Biochemist: What are the two sequences?

Structural biologist: The target is a phosphotyrosine protein phosphatase I domain-containing protein from Alphaproteobacteria: MTDEPLNVLFLCPHNTCLSIIAEALLNKVGQGRFRAFSAGNKPKGQINAYVKETLHQVGYDTSEQYSKSWSAFVVPDAPRLDVVITLSDTLKSIPQPIWYSNPVHVHWGFKDPELFDGDDDQRIGAFRRCYGDMEQQMLKLAGLPTNNVRGEALISLLERVAP

The starting design is a 64-residue minibinder: DEERMEALYKRLGALKDEVKRRFGVKNKEILARYAALYAKVFAADDIEEAERAFEELRDWVRRQ

Predicted structure:
């Protein structure tokens, strides 16, 4: 049976911004067809405050989100992963852990608004633009015909909608 | 230090391939311990500490 949602892990280095936004958005727009998670290789332990504000403004409850190591997804009771998506170019050359479920791997590079230099209004604007770009990307992902699509066919679909 | 870090990542990739070949993806206890030691490389504050963490990981793998 393939009625189970696709389990997608989003990765960025710190798990404070890009991967948190992607996780929230796919869980919001995926209509039960996707289950999203997020992690980092160097987690900072706290979600970025502008990210929390942005997500709260669109009505998303962040109470279950937190910054965590990708090691959380290689413990014995971790959820099975179908797809791993890297969101930062800095992760392209960094070896990932060995995932038990042998998921497909895709890279969708985004600019990190945490690196934007400006005053509070300008920085809030950068996070809102990132949210909007990510929302369009997650809507494209959610619109893909993923029923019974796995392996190389799934990689091909995911790469066609890469930003 | 960028060249040393890049070389370290290549060594990590090679070690990961060895671990996957020898233990597969089903030996969850070995893979969980491997993942914990692997994470120490990324927790390192500098390249020397990262290299020492890698040597610890590699030595552990060789003892398995």
């Amino acid at each position: 049976m393939t009625d189970e949602p696709l389990n997608v892990l989003f990765l960025c280095p710190h798990n404070t911004c890009l991967s948190i936004i992607a996780e929230a958005l796919l869980n919001k727009v995926g209509q039960g067809r996707f289950r999203a998670f997020s992690a980092g290789n160097k987690p900072k332990g706290q979600i970025n405050a502008y990210v929390k504000e942005t997500l709260h403004q669109v009505g998303y409850d962040t109470s279950e989100q937190y910054s965590k190591s990708w090691s959380a997804f290689v413990v014995p009771d971790a959820p099975r992963l179908d797809v791993v998506i890297t969101l930062s170019d800095t992760l392209k050359s960094i070896p990932q852990p060995i995932w038990y479920s042998n998921p497909v791997h895709v890279h969708w590079g985004f600019k990190d608004p945490e690196l934007f230099d400006g005053d509070d209004d300008q920085r809030i604007g950068a996070f809102r633009r990132c949210y909007g770009d990510m929302e369009q990307q997650m809507l494209k992902l959610a619109g893909l015909p993923t029923n019974n699509v796995r392996g190389e066919a799934l990689i091909s679909l995911l790469e066609r909608v890469a930003p | 230090d960028e060249e040393r870090m890049e070389a370290l990542y290549k060594r990590l990739g090679a070690l990961k391939d060895e671990v996957k070949r020898r233990f597969g993806v089903k030996n969850k206890e070995i893979l969980a311990r491997y993942a914990a030691l692997y994470a120490k490389v990324f927790a390192a504050d500098d390249i020397e500490e990262a290299e020492r963490a890698f040597e610890e990981l590699r030595d552990w793998v060789r003892r398995q």

Biochemist: Where do they meet?

Structural biologist: Mainly along the target's loop from Ile94 to Tyr100, with its Asn41, Trp70, Val74 and Pro76 also involved. The binder presents its first two helices to this largely nonpolar surface. Every structure and outcome here is computed, not measured. Each variant is compared with the reference, the best design so far.

Biochemist: What do K20R and L31F do to the starting binder?

Structural biologist: Together they are predicted to be harmful. In helix 2, Leu31 lies against the target's Ile98 and Tyr100, whereas Phe31 keeps only Ile98, so a rigid ring may fit less well. In helix 1, Arg20, like the lysine, only grazes the target.

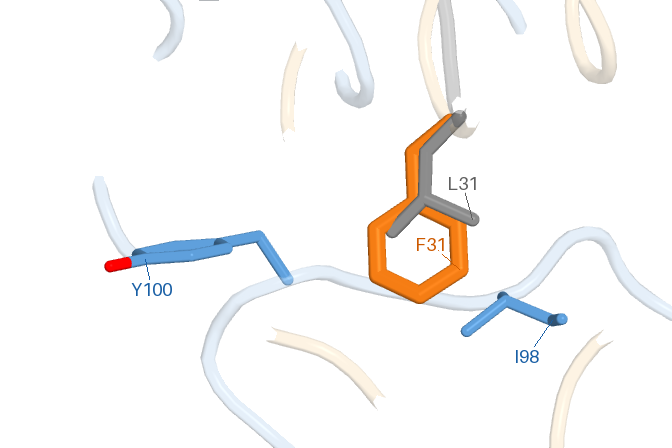
L31F beside target Ile98 and Tyr100, with the old side chain gray, the new one orange and target residues blue. In every panel, a dashed line is a polar contact in that particular model; the text follows the consensus of the predictions, so the two can differ.

Biochemist: And G13S with Y38L?

Structural biologist: This pair is predicted to be helpful and becomes the reference. The contacts don't explain why. In helix 2, Tyr38 hydrogen-bonds to the backbone of target Pro95 and Gln96; Leu38 gives that up and retains only nonpolar contact with Pro97. In helix 1, Ser13 brushes target Pro95 as glycine does, though replacing glycine may steady the helix.

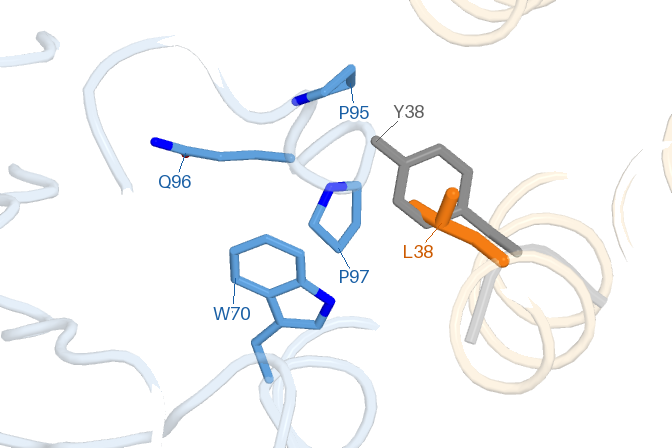
Y38L with target Trp70, Pro95, Gln96 and Pro97.

Biochemist: What about K28Y and A35I, both in helix 2?

Structural biologist: They are predicted to be very harmful, and no reliable binding arrangement emerges. In the reference, Lys28 rests against target Tyr100 and hydrogen-bonds to it through its own backbone. Ala35 nestles against target Ser71, Val74 and Pro97, where a branched isoleucine may lack room.

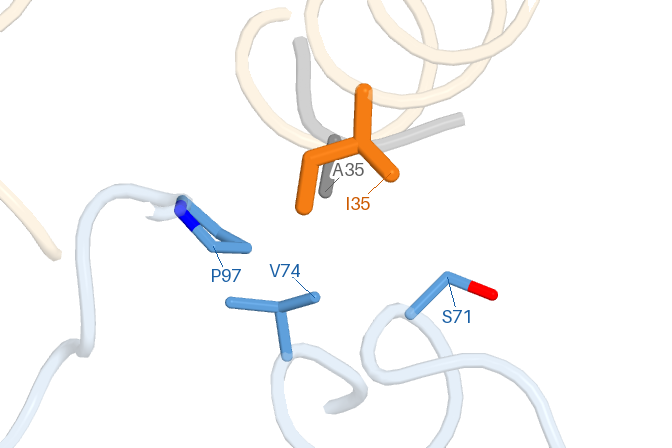
A35I with target Ser71, Val74 and Pro97.

Biochemist: Suppose helix 1 takes K16I and K20L.

Structural biologist: The prediction is harmful, and the binder docks differently. Lys16 hydrogen-bonds to the backbone of target Gln96 and leans on Ile98. Isoleucine has no side-chain donor and ends up skimming target Val74, while Leu20 meets Pro76 and Tyr100. The lysine may help hold the binder in register.

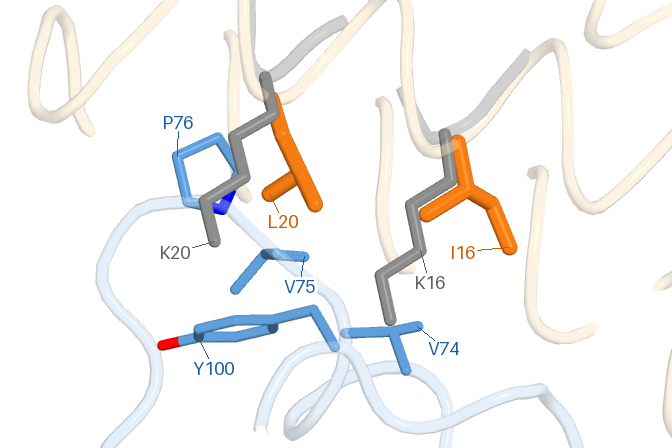
K20L and K16I with target Val74, Val75, Pro76 and Tyr100, the old binder overlaid on the new pose.

Biochemist: How does K28Y fare with K20W?

Structural biologist: That combination is predicted to be harmful. Trp20 gains contact with target Ile98, but Tyr28, though still against Tyr100, loses the backbone hydrogen bond, and binder Tyr9 leaves target Pro95. Since a pose survives here, Ile35 is the likelier cause of the earlier collapse.

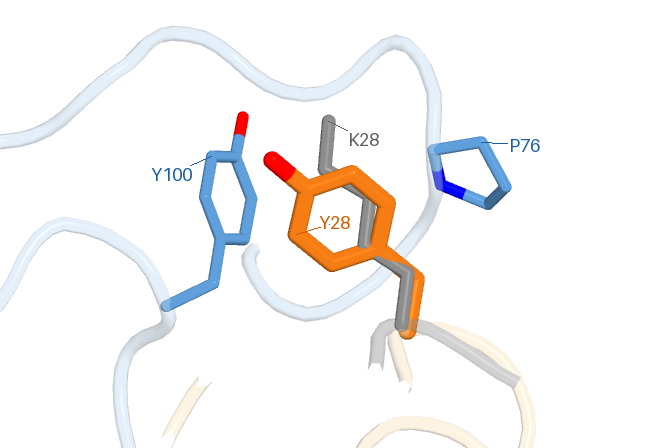
K28Y with target Pro76 and Tyr100.

Biochemist: And L12I with K20L?

Structural biologist: These are predicted to be harmless but no real gain, so the reference stays. Ile12, in helix 1, covers target Pro95 as leucine does, Leu20 settles against Ile98, and binder Ala44 gains a backbone hydrogen bond to target Lys42. With Leu20 tolerated here, K16I probably accounts for the earlier change of pose.

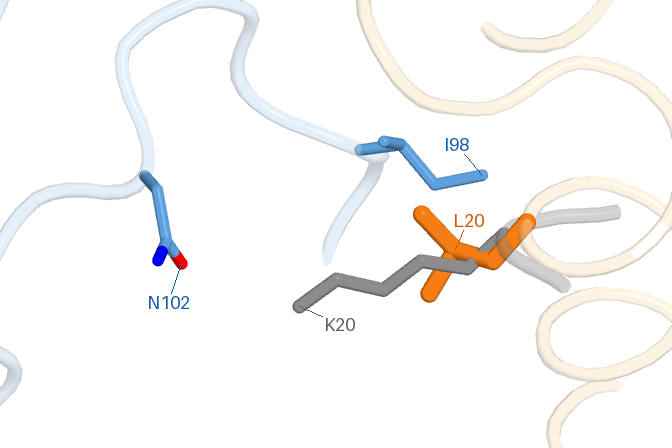
K20L with target Ile98 and Asn102.

Biochemist: What happens with V25I and F42Y?

Structural biologist: The pair is predicted to be helpful, and both are carried forward. In helix 2, Tyr42 keeps the phenylalanine's contacts with target Asn41, Trp70 and Ile94 and adds a hydrogen bond to the Pro95 backbone, presumably through its hydroxyl. In the loop between the helices, the longer Ile25 rests on target Tyr100, which valine only grazes. Either could contribute.

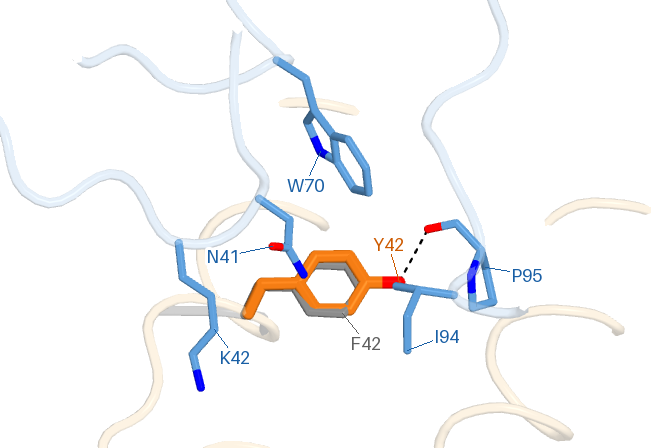
F42Y with target Asn41, Lys42, Trp70, Ile94 and Pro95.

Biochemist: What if L31M and Y42M follow?

Structural biologist: The methionines are predicted to be harmful. Met42 touches the same target residues as tyrosine but loses the bond to Pro95. Met31 lets go of target Tyr100, and the Lys28 backbone bond to it also goes. New contacts, from binder Ile25 to target Asn102 and binder Lys26 to the Tyr100 backbone, apparently don't compensate.

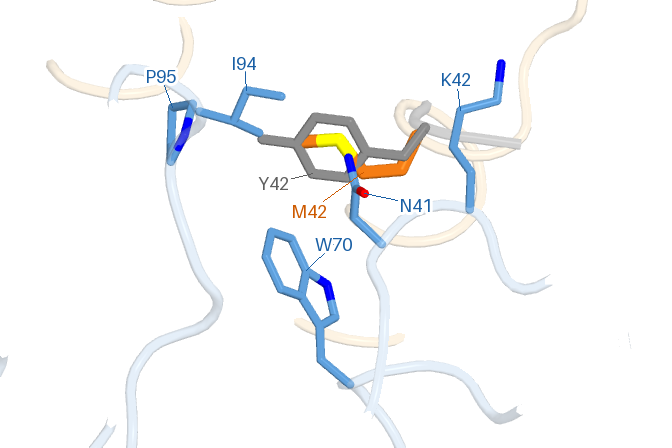
Y42M with target Asn41, Lys42, Trp70, Ile94 and Pro95.

Biochemist: And K28R with Y42W?

Structural biologist: A very harmful effect is predicted. Arg28 still hydrogen-bonds to target Pro76 and Tyr100, but Trp42 touches Pro95 without bonding to its backbone. Binder Tyr9 loses target Pro95 and binder Ala35 loses target Ser71, suggesting that the larger ring may push neighboring contacts apart.

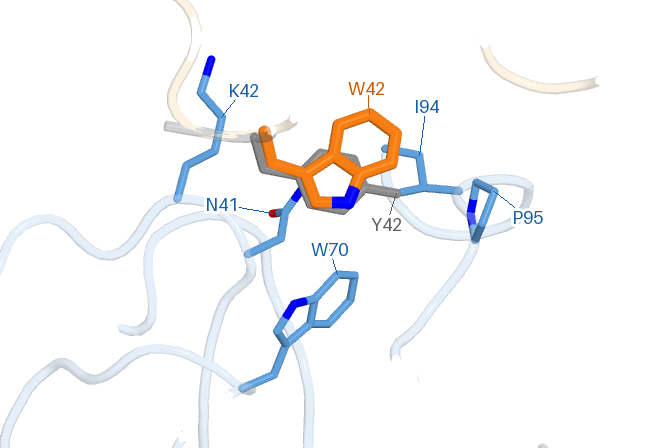
Y42W with target Asn41, Lys42, Trp70, Ile94 and Pro95.

Biochemist: How about K16I together with L31M?

Structural biologist: That is predicted to be very harmful, with the binder in another pose. Ile16 has no bond to target Gln96 and merely brushes Tyr100. Met31 sits against target Pro76 and Asp77, away from leucine's partners Ile98 and Tyr100.

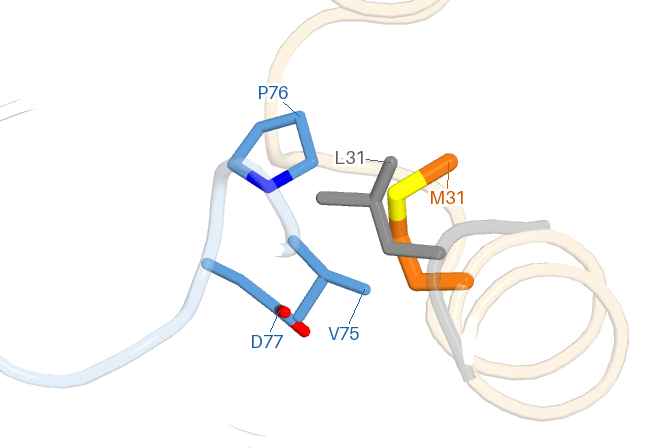
L31M with target Val75, Pro76 and Asp77, the old binder overlaid on the new pose.

Biochemist: And K16I with L31I?

Structural biologist: Again the prediction is very harmful. Ile16 keeps target Ile98 but loses Gln96, Ile31 trades Ile98 for Pro76, and binder Lys28 loses its hold on Pro76 and Tyr100. The binder moves in all three K16I variants, which points to Lys16 as an anchor.

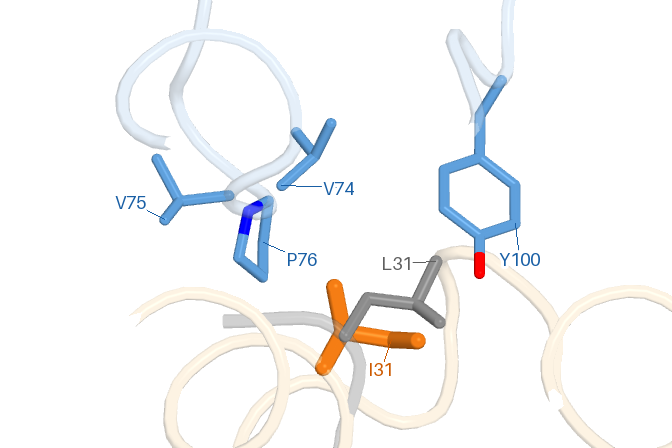
L31I with target Val74, Val75, Pro76 and Tyr100, the old binder overlaid on the new pose.

Biochemist: What do L12V and I25L give?

Structural biologist: A change predicted to be helpful, and a new reference. The smaller Val12 still covers target Pro95, while the loop residue switches from target Tyr100 to Asn102. Both may simply fit more comfortably, but the contacts offer no clear reason.

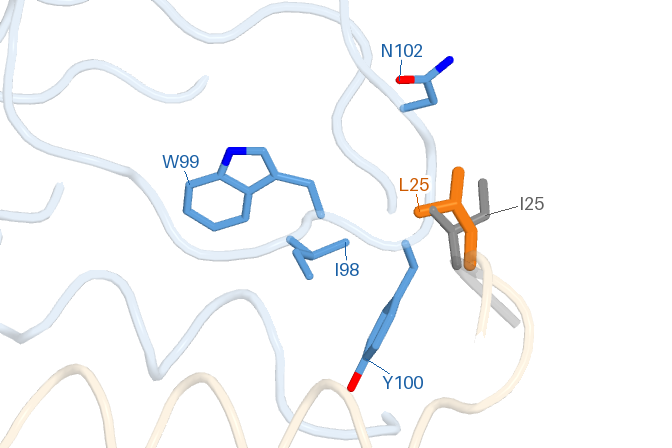
I25L with target Ile98, Trp99, Tyr100 and Asn102.

Biochemist: What about introducing charges with L38R and Y42E?

Structural biologist: They are predicted to be harmful despite new hydrogen bonds. Arg38 bonds to the backbone of target Pro95 and Gln96, which Leu38 only skims. Glu42 bonds to target Trp70 and, through its backbone, Lys42, but gives up Asn41, Ile94 and the Pro95 bond. Binder Lys28 also loses its backbone bond to target Tyr100. Shielding charges from water here may cost more than the new bonds repay.

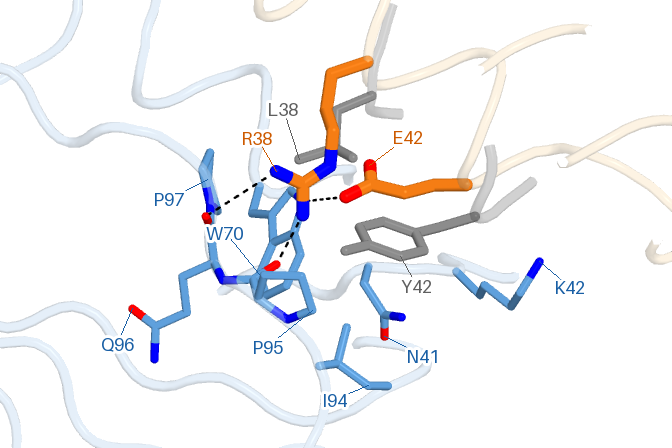
Y42E and L38R with target Asn41, Lys42, Trp70 and Ile94 through Pro97.

Biochemist: And V12L with Y42F?

Structural biologist: Restoring these starting residues is predicted to be harmful. Leu12 meets target Pro95 just as valine does. Phe42 keeps the ring's contacts but lacks the hydrogen bond to Pro95, the most visible loss, although binder Ala35 gains target Pro97.

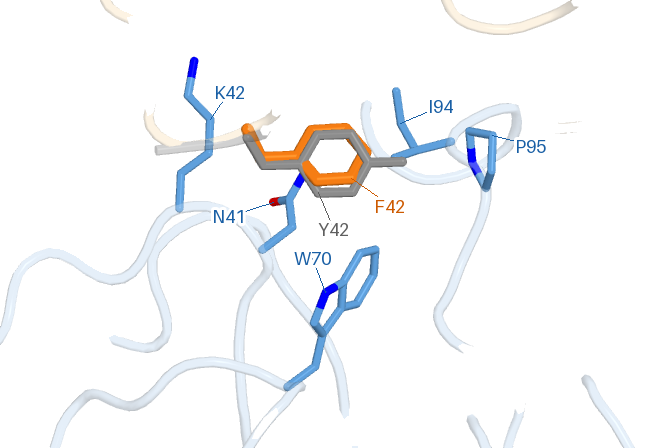
Y42F with target Asn41, Lys42, Trp70, Ile94 and Pro95.

Biochemist: What if Y42F comes with S13G?

Structural biologist: Then it is predicted to be very harmful. The same bond to target Pro95 disappears, while position 13 stays in faint contact with that proline. The larger penalty hints that serine matters, perhaps because glycine loosens helix 1; the contacts don't account for it.

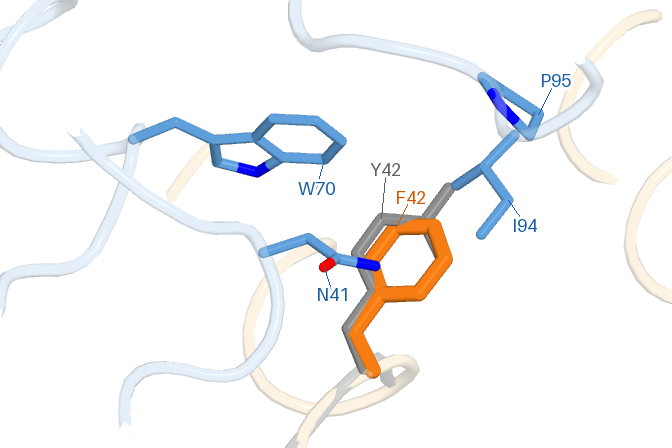
Y42F with target Asn41, Trp70, Ile94 and Pro95.

Biochemist: And Y9L with L31Y?

Structural biologist: The predicted effect is harmful. In helix 1, Leu9 keeps tyrosine's partners, target Ile94 and Pro95, and Tyr31 keeps leucine's, Ile98 and Tyr100. Unchanged partners leave the result unexplained, though the fit may be poorer.

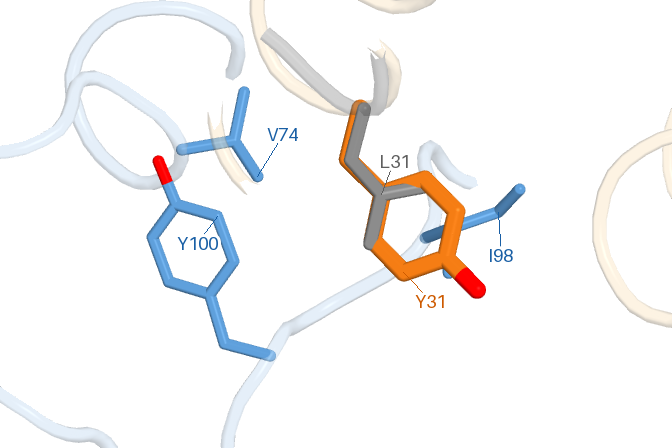
L31Y with target Val74, Ile98 and Tyr100.

Biochemist: Which design is best overall?

Structural biologist: The one carrying L12V, G13S, V25L, Y38L and F42Y relative to the start. It is predicted to be far better than the starting design, with a confidently modelled interface: DEERMEALYKRVSALKDEVKRRFGLKNKEILARYAALLAKVYAADDIEEAERAFEELRDWVRRQ

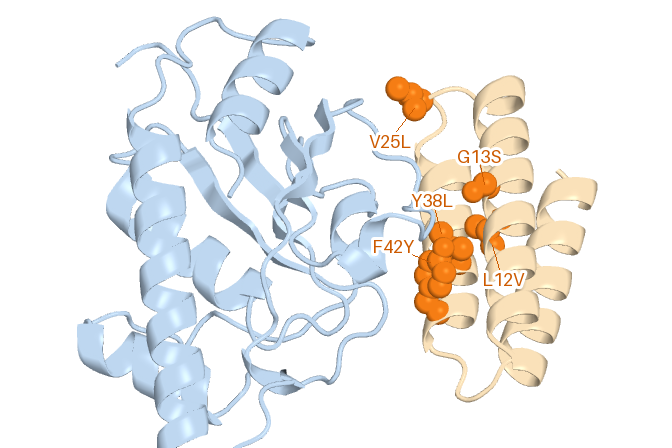
The final complex, with the target pale blue, the binder pale orange and side chains that differ from the start as orange spheres.

Biochemist: So what does this target want from a binder?

Structural biologist: The predictions favor nonpolar cover for its Ile94 to Tyr100 loop, secured by hydrogen bonds to the exposed backbone. Binder Tyr42 supplies both, with a ring against target Asn41, Trp70 and Ile94 and a bond to Pro95. Binder Lys16 offers a long donor to the target's Gln96 backbone, and Lys28 holds target Tyr100.

Around those, binder Tyr9 and Val12 cover target Pro95, while Val19, Leu31 and Tyr34 gather around Ile98. The favored design has a small alanine at 35, serine at 13, and leucines at 25 and 38. Position 20 appears to accept lysine or leucine.

Substitutions come in pairs throughout, so individual roles remain inferences. Still, the predictions argue against isoleucine at 16, bulk at 35, glycine at 13, charges at 38 and 42 together, and replacing Lys28, Leu31 or Tyr42. On this surface, extra hydrogen bonds alone are not enough to improve predicted binding.